A phenylalanine sat near the middle of the binding site, flanked by other hydrophobic side chains, with more polar residues toward either end. It belonged to the target, a non-specific serine/threonine protein kinase from Hibiscus trionum, of which the sequence here may represent a single domain. The binder was a helical miniprotein of 92 residues.

Target sequence: MLVYEFVLNKTLEFHLHGKGQPTLDWPTRMRIALGSAKGLAYLHEDWIIHRDIKAANILLDFMFETKVVDFGLAKFFSDVNTHVSTRVMGTFGYLAPEYASSGKLTEKSDVFSFGVMLLELISGHKPVGSSYTEDSLVEWARPLLSRALEDGNFDSLVDPKLQEEYNQNEMARMVACVAASVRHSTQRRPRMSQIVRALEGESINDFCSYPLQWEVH

Starting binder: MSLIMRLIEEALALFAEVAVDEAVFRRLRRAMRRAARDHERAVRRSGGDDDLLWAALSRFQRRAQRASERFVRDNRAAARRKRRARGEDPDQ

Co-folded model of the target and the binder:
Amino acid sequence: MLVYEFVLNKTLEFHLHGKGQPTLDWPTRMRIALGSAKGLAYLHEDWIIHRDIKAANILLDFMFETKVVDFGLAKFFSDVNTHVSTRVMGTFGYLAPEYASSGKLTEKSDVFSFGVMLLELISGHKPVGSSYTEDSLVEWARPLLSRALEDGNFDSLVDPKLQEEYNQNEMARMVACVAASVRHSTQRRPRMSQIVRALEGESINDFCSYPLQWEVH
Amino acid sequence: MSLIMRLIEEALALFAEVAVDEAVFRRLRRAMRRAARDHERAVRRSGGDDDLLWAALSRFQRRAQRASERFVRDNRAAARRKRRARGEDPDQ
């Protein structure tokens, strides 16, 4: 879990919320997605090898990191209330339903959480507390993912700040990866190695179940 | 104790560190604990059904988000009232 947090949260926070502020362009978002997928696939291999290593809960790791940062919050944030709320509620948005119910963290629960991260990259929305809805990002996206997979039209999902400046084939692959990763059934979610191959363009049909006519070029 | 209840208690510890008013914090705590208990009940009624587990988590997330937004609003107002009462910052 700390290694997962190191790879995904540090990368995500740096590239999505870095002080800066120019909008991250699509090539950068693709690079983050692929790099993070490769990192997590590597960690899942270590997870299998080192089964005796205790992985911390995703939420506990986020909350531990939040406590460390809180000493500096009063100095640098105009509204510490919103910062704490965003961190806590964001963590709830990454939880796979079966992990939330059983408390058992698995490789497939991490795949679900990665799917939420891909949705953030596609949509520019936070996992919970979106300005459009009180629903989680995944709940908001599910009907839109289904429609996009059917007709190849991503407009309702995609961050408008991208101004339609994205590669259609790459977006289709990322949308397919999200849809597979957030499936209700853990068994039907792909492994991270399959997601890496799909994002690289090698094997999109290994785990996708959308109409062939939907494919984009 | 369930995972969701554990996570709520840890979250409440973080909110307690920034709360400036006891009544505001108590309302948050009550709402969050209620959401967690209702999630536990929904999980028990689900029989492990994936769609029902999904719905239970989604409902929990919505309720927790509403409670958190209410806290942010109310705690800001309480902080402003305390600053005005001390004469330190009438506008911010």

The binder's first and third helices met over that phenylalanine, target Phe92, covering it with Ile8, Phe60 and Ala64. Binder Trp54 lay among target Pro97, Phe112, Val138, Arg142 and His184. At each step, a script made three swaps in the running best. No experiment stands behind these structures or binding outcomes; all are predictions.

## Step 1: Positions 8, 17 and 61

I8K+E17R+Q61D was predicted to destabilize the complex severely. Binder Ile8 had rested on target Phe92, whose backbone formed a hydrogen bond with binder Gln61, while binder Glu17 only grazed the target. The variant could not be placed reliably, but introducing two charges beside an aromatic ring was plausibly costly. The starting design was kept.

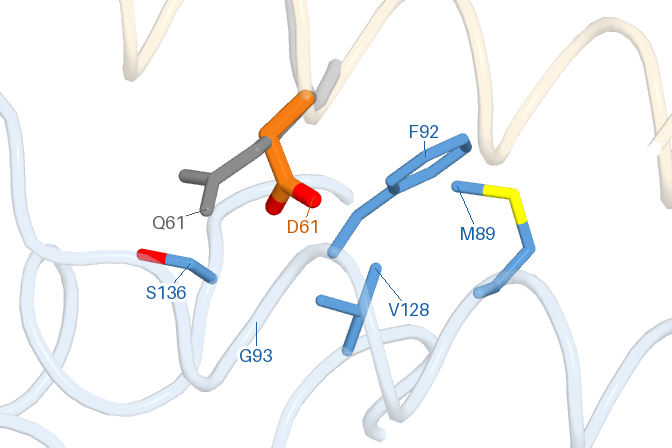
Q61D is overlaid on the earlier pose, with the old side chain gray, the new one orange and target residues, including Met89, Phe92 and Val128, blue. Only one of the repeated predictions is pictured each time, with dashes for its possible hydrogen bonds; the text counts only contacts that most of the models share.

## Step 2: Positions 7, 11 and 66

A large destabilization was predicted for L7Y+A11P+R66L, which was discarded. Binder Leu7 and Ala11 had touched target Leu95 and Val88 respectively, and binder Arg66 had formed a salt bridge with target Glu134. No dependable pose emerged. Proline lacks the amide hydrogen that helical bonding needs and may have distorted the first helix, although its effect was not isolated.

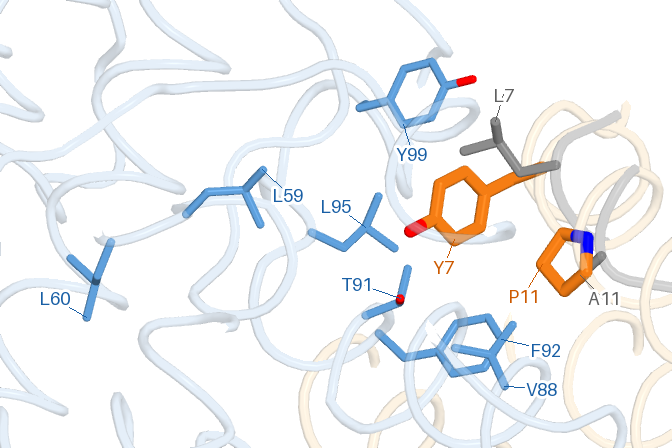
L7Y+A11P is shown near target Val88, Phe92 and Leu95.

## Step 3: Positions 4, 57 and 68

The swaps I4L+L57I+S68E were predicted to destabilize the complex greatly and were dropped. Binder Ile4 had met target Ala100, and binder Leu57 had fitted against target Leu95, Pro97 and Ala100. Binder Ser68 had hydrogen-bonded to target Ser85 beside Met89. Altered branching or a bulky charge replacing serine could have spoiled the fit, but the model was too uncertain to tell.

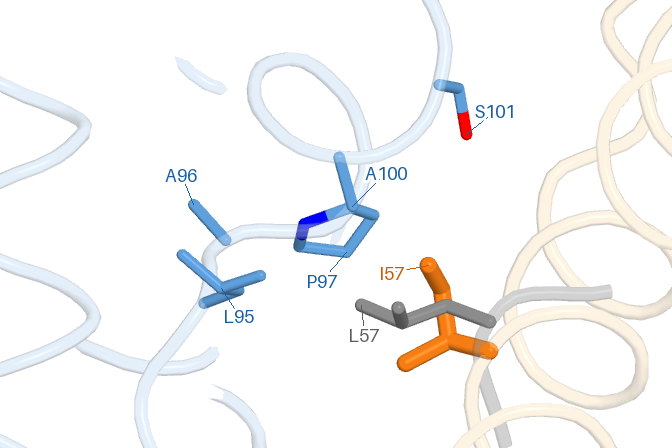
L57I appears beside target Leu95, Pro97 and Ala100.

## Step 4: Positions 13, 57 and 76

A13D+L57A+R76Q was also predicted to be strongly destabilizing, so the starting design stood. Binder Ala13 had no steady partner, whereas binder Arg76 had paired with target Asp79 and hydrogen-bonded to Thr82. Glutamine cannot form that salt bridge, and alanine at 57 would probably leave a gap over target Leu95 and Pro97. Without a reliable pose, both explanations remained inferences.

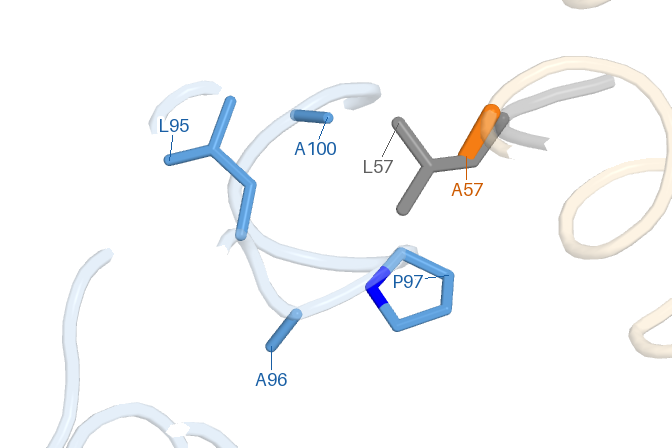
L57A is drawn with target Leu95, Ala96, Pro97 and Ala100.

## Step 5: Positions 18, 50 and 58

The prediction for V18R+D50E+S58P was a destabilized complex, and the swaps were set aside. Binder residue 18 moved its contact from target Val80 to Asn81, and binder Glu50 only brushed target His184. Binder Pro58 leaned on target Asp135 and Glu139 but lacked serine's hydrogen bond to the latter. That loss, or strain from a proline within the helix, may have outweighed new packing elsewhere on target Leu73 and Val128.

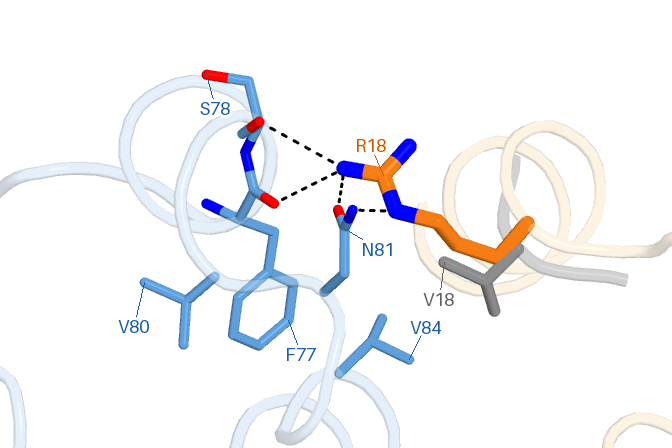
V18R is shown with target Val80, Asn81 and Val84.

## Step 6: Positions 3, 50 and 68

With L3H+D50Q+S68M, the complex was predicted to be far less stable, and nothing was carried forward. Binder Leu3 had lain against target Tyr99 and Gly103, and binder Asp50 against target His184. Histidine offers a more polar surface than leucine, and methionine at 68 would add bulk while removing the hydroxyl bonded to target Ser85. Either might have mattered, but the binder's placement was unresolved.

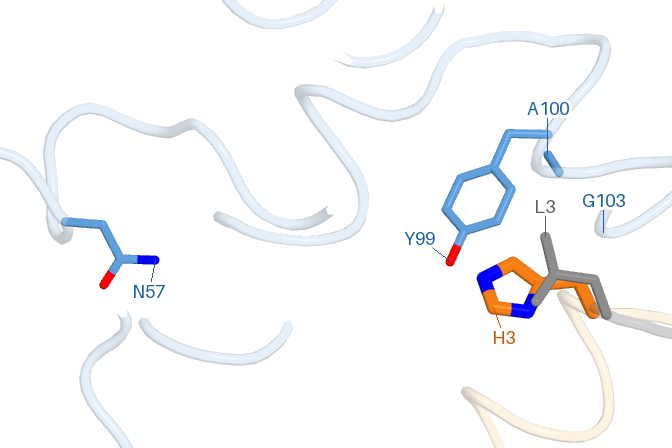
L3H appears near target Tyr99, Ala100 and Gly103.

## Step 7: Positions 4, 39 and 76

I4M+H39T+R76Y was predicted to destabilize the complex sharply and was rejected. Binder Ile4 and His39 had both contacted target Ala100, which a flexible methionine and a short threonine might cover less well. Tyrosine at 76 also removed the charge facing target Asp79. No trustworthy pose was available to separate these possibilities.

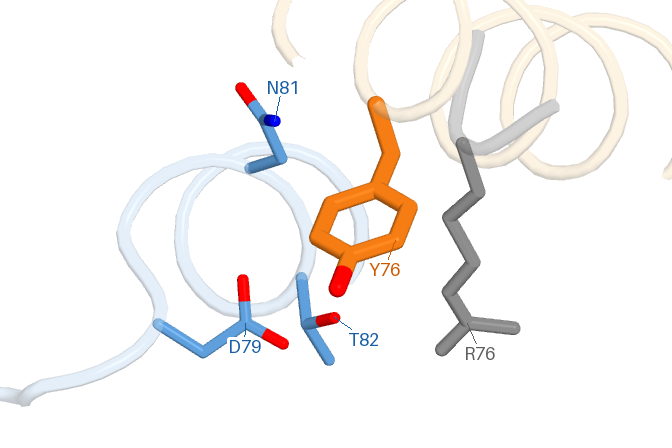
R76Y is drawn beside target Asp79, Asn81 and Thr82.

## Step 8: Positions 15, 39 and 64

Combining F15I+H39M+A64T brought a large predicted destabilization, leaving the running best unchanged. Binder Phe15 had spanned target Val84, Ser85 and Val88, and binder Ala64 had nestled against target Met89 and Phe92. The new contacts were uncertain, including any between binder Met39 and target Ala100. Isoleucine may have covered too little surface, and threonine may have crowded a close approach.

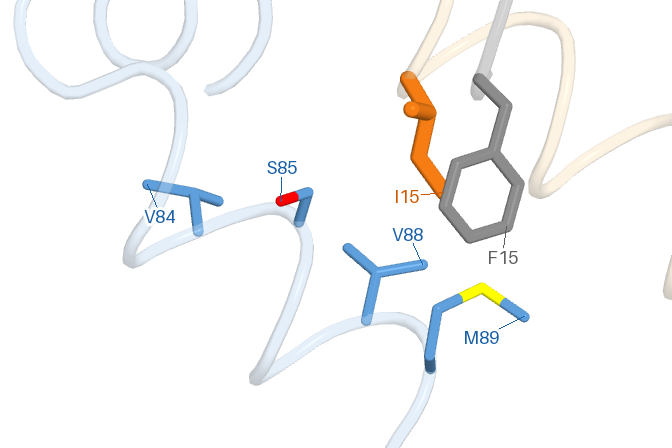
F15I is shown against target Val84, Ser85, Val88 and Met89.

## Step 9: Positions 53, 60 and 75

L53F+F60Y+N75G was computed to destabilize the complex heavily and went no further. Binder Leu53 had touched target Ser101, binder Phe60 had met target Phe92, and binder Asn75 had hydrogen-bonded to target Asn81. The variant found no convincing position. Extra bulk at 53, a hydroxyl in hydrophobic surroundings at 60 and a helix-loosening glycine were all possible causes.

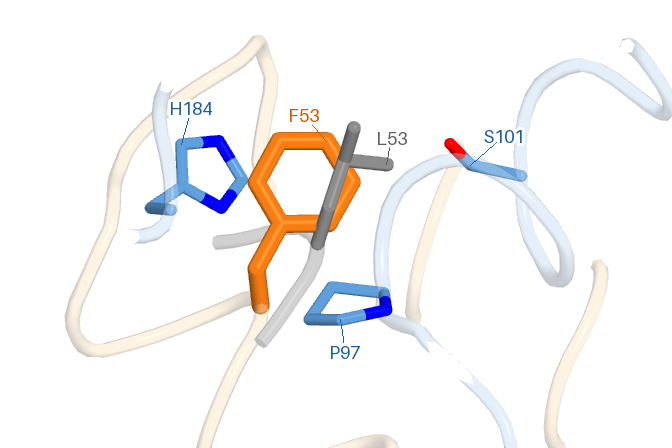
L53F appears with target Pro97, Ser101 and His184.

## Step 10: Positions 3, 64 and 76

For L3Y+A64V+R76K, the predicted destabilization was again large, and the starting design remained. Lysine preserved the charge that had faced target Asp79, while tyrosine added a ring and hydroxyl where leucine had met target Tyr99. Valine, like threonine earlier, put a branched side chain at binder position 64. This suggested limited room beside target Met89 and Phe92, though no reliable pose confirmed it.

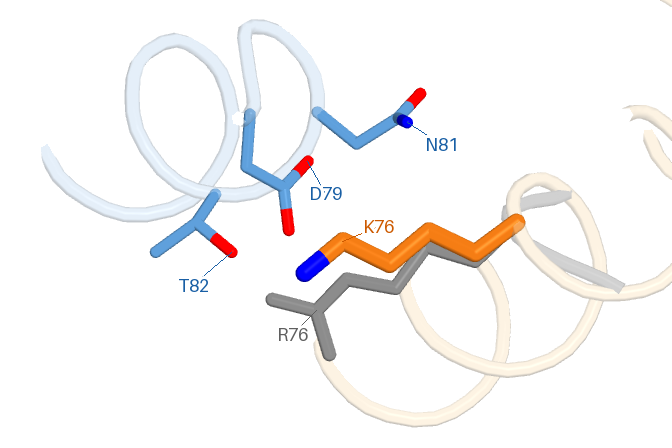
R76K is overlaid on the earlier pose near target Asp79, Asn81 and Thr82.

## Step 11: Positions 61, 71 and 83

Q61I+F71Y+R83L was predicted to stabilize the complex and became the running best. Binder Ile61 traded a hydrogen bond to the target backbone for hydrophobic contact with target Phe92 and Val128. Binder Tyr71 hydrogen-bonded to target Asn81, which phenylalanine had scarcely reached. Binder Leu83 settled on target Leu73 and Ala74, where arginine had made no lasting contact.

The pose shifted, and binder Ser58 switched its hydrogen bond from target Glu139 to Asp135. A hydrophobic preference at 61 would fit both this result and the aspartate in step 1, but the gain belonged to the three swaps together.

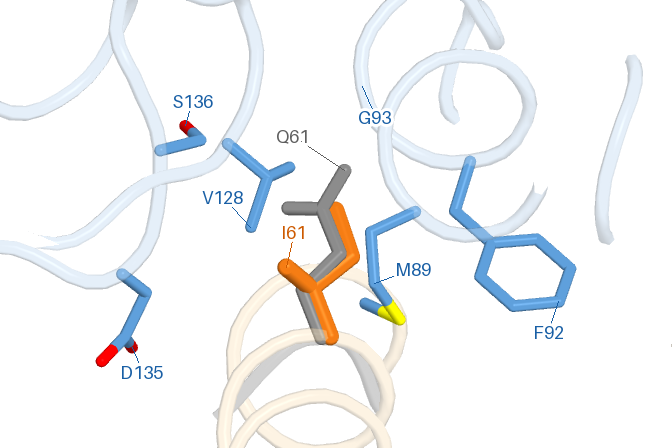
Q61I is shown among target Met89, Phe92 and Val128.

## Step 12: Positions 11, 53 and 60

Made in the new running best, A11V+L53I+F60Y was predicted to destabilize the complex greatly and was not kept. Binder Val11 and Tyr60 still touched target Val88 and Phe92 respectively, and binder Ile53 met target Pro97 more fully. The binder's amino terminus gained contacts, but its Leu7 lost target Phe92 and Leu95. Added bulk may have displaced the first helix, although the swapped residues' own contacts did not explain the decline.

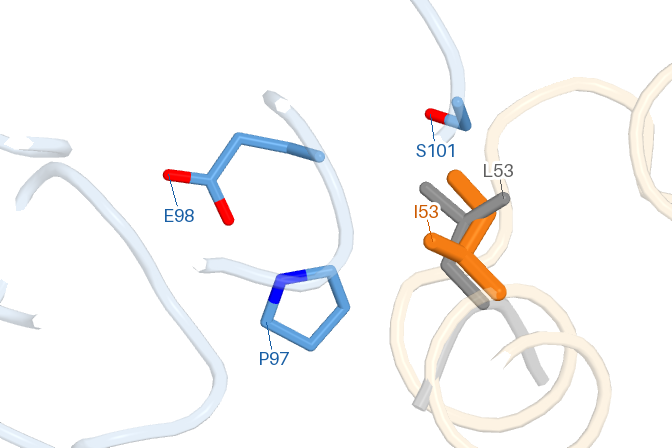
L53I is drawn beside target Pro97, Glu98 and Ser101.

## Step 13: Positions 43, 54 and 76

V43A+W54F+R76K left predicted stability about the same, so the running best was retained. Binder Phe54 lost tryptophan's hydrogen bond to target Glu139 and its reach to Phe112, but kept the other packing partners and added target Arg142. Binder Ala43 still touched target Ser101, and binder Lys76 lay on target Ser78, as arginine did in the shifted pose. A smaller aromatic ring thus seemed tolerable in this combination.

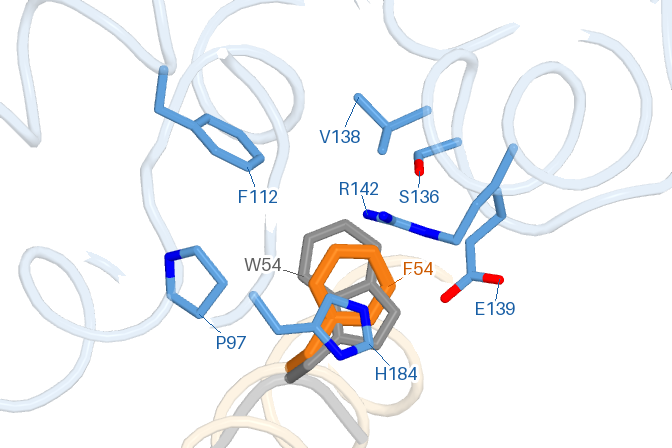
W54F appears among target Pro97, Phe112, Val138, Glu139, Arg142 and His184.

## Step 14: Positions 3, 57 and 68

Severe destabilization was predicted for L3P+L57M+S68A, and it was abandoned. Binder Pro3 touched target Ala100 and Gly103 but not Tyr99, while binder Met57 kept leucine's partners. Binder Ala68 stayed on target Met89 without the hydrogen bond to Ser85. Elsewhere, binder Asp50 parted from target His184 and binder Trp54 from target Glu139, suggesting that the fit had loosened in several places.

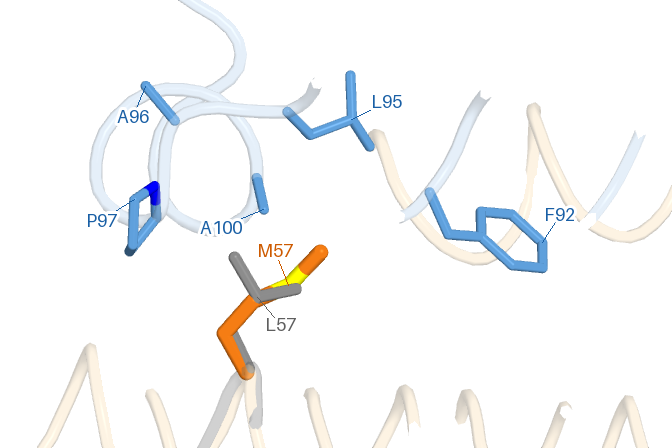
L57M is shown with target Phe92, Leu95, Pro97 and Ala100.

## Step 15: Positions 3, 39 and 76

The swaps L3F+H39Y+R76E were predicted to stabilize the complex and were carried forward. Binder Phe3 covered target Ala100 as well as Tyr99 and Gly103. Binder Tyr39 hydrogen-bonded to the backbone of target Ala100 and Ser101, and binder Glu76 to target Ser78.

Binder Arg80 and Pro90 also engaged target Ala74, the latter through a hydrogen bond between backbones, although binder Leu7 left target Leu95. Broader rings and new polar pairings plausibly secured both ends of the interface, but no swap was tested alone.

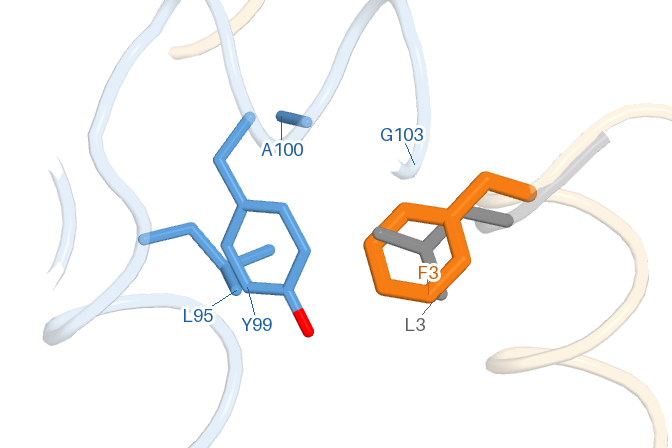
L3F is drawn near target Tyr99, Ala100 and Gly103.

## Step 16: Positions 62, 65 and 91

R62L+Q65I+D91N was predicted to destabilize the complex strongly and was discarded. Binder Arg62 had formed a salt bridge with target Asp135, binder Gln65 had lain against target Met89 and Val128, and binder Asp91 had only skimmed target Gly72. Losing the charge pair or adding branching at 65 may have been responsible, but the pose was too uncertain to show either.

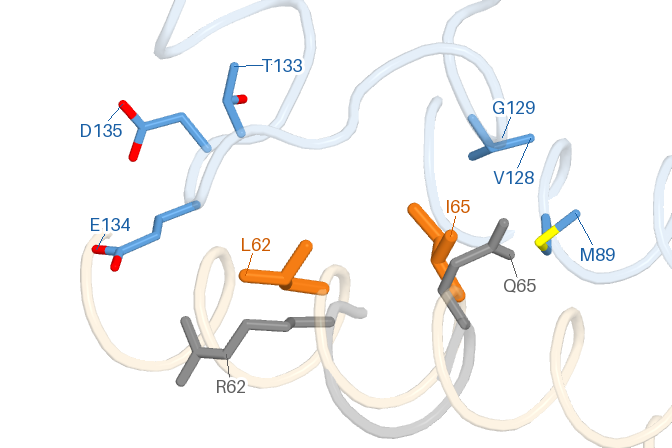
R62L+Q65I appears beside target Met89, Val128 and Asp135.

## The final design and the target's preferences

The best design came from step 15 and carried L3F+H39Y+Q61I+F71Y+R76E+R83L. Together these swaps were predicted to stabilize the complex greatly relative to the start, and the interface was modelled with confidence.

Final binder: MSFIMRLIEEALALFAEVAVDEAVFRRLRRAMRRAARDYERAVRRSGGDDDLLWAALSRFIRRAQRASERYVRDNEAAARRKLRARGEDPDQ

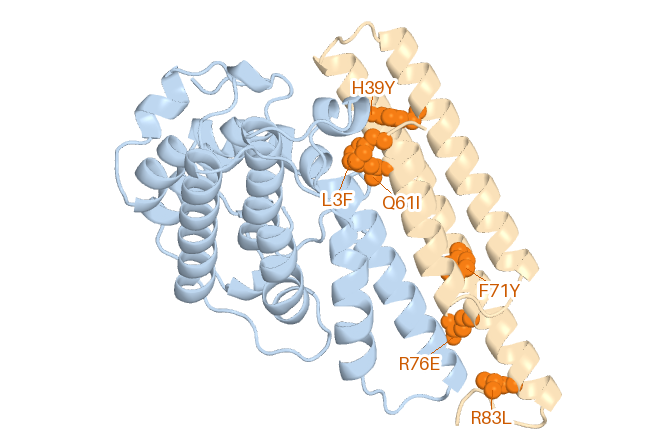
The whole final complex is shown with the target pale blue, the binder pale orange and side chains that differ from the start as orange spheres.

The predictions favored a hydrophobic center, with binder Leu7, Ile8, Phe60, Ile61 and Ala64 around target Phe92. On either side, binder Phe15 covered target Val84 and Val88, while binder Leu57 and an aromatic residue at 54 covered target Pro97. Toward the ends, the favored design placed binder Phe3 on target Tyr99 and binder Leu83 on target Leu73 and Ala74.

Polar groups were favored where they had partners: binder Tyr39 at the backbone of target Ala100 and Ser101, and binder Arg62, Ser68, Tyr71 and Glu76 at target Asp135, Ser85, Asn81 and Ser78 respectively.

The predictions disfavored combinations that put charges beside target Phe92 or prolines in binder helices, as well as those that enlarged binder Ala11 or Ala64, added a hydroxyl to Phe60, or replaced Leu57 or Ser68. Because every swap came with two others, these preferences were inferred from groups of changes and were not established for any single position.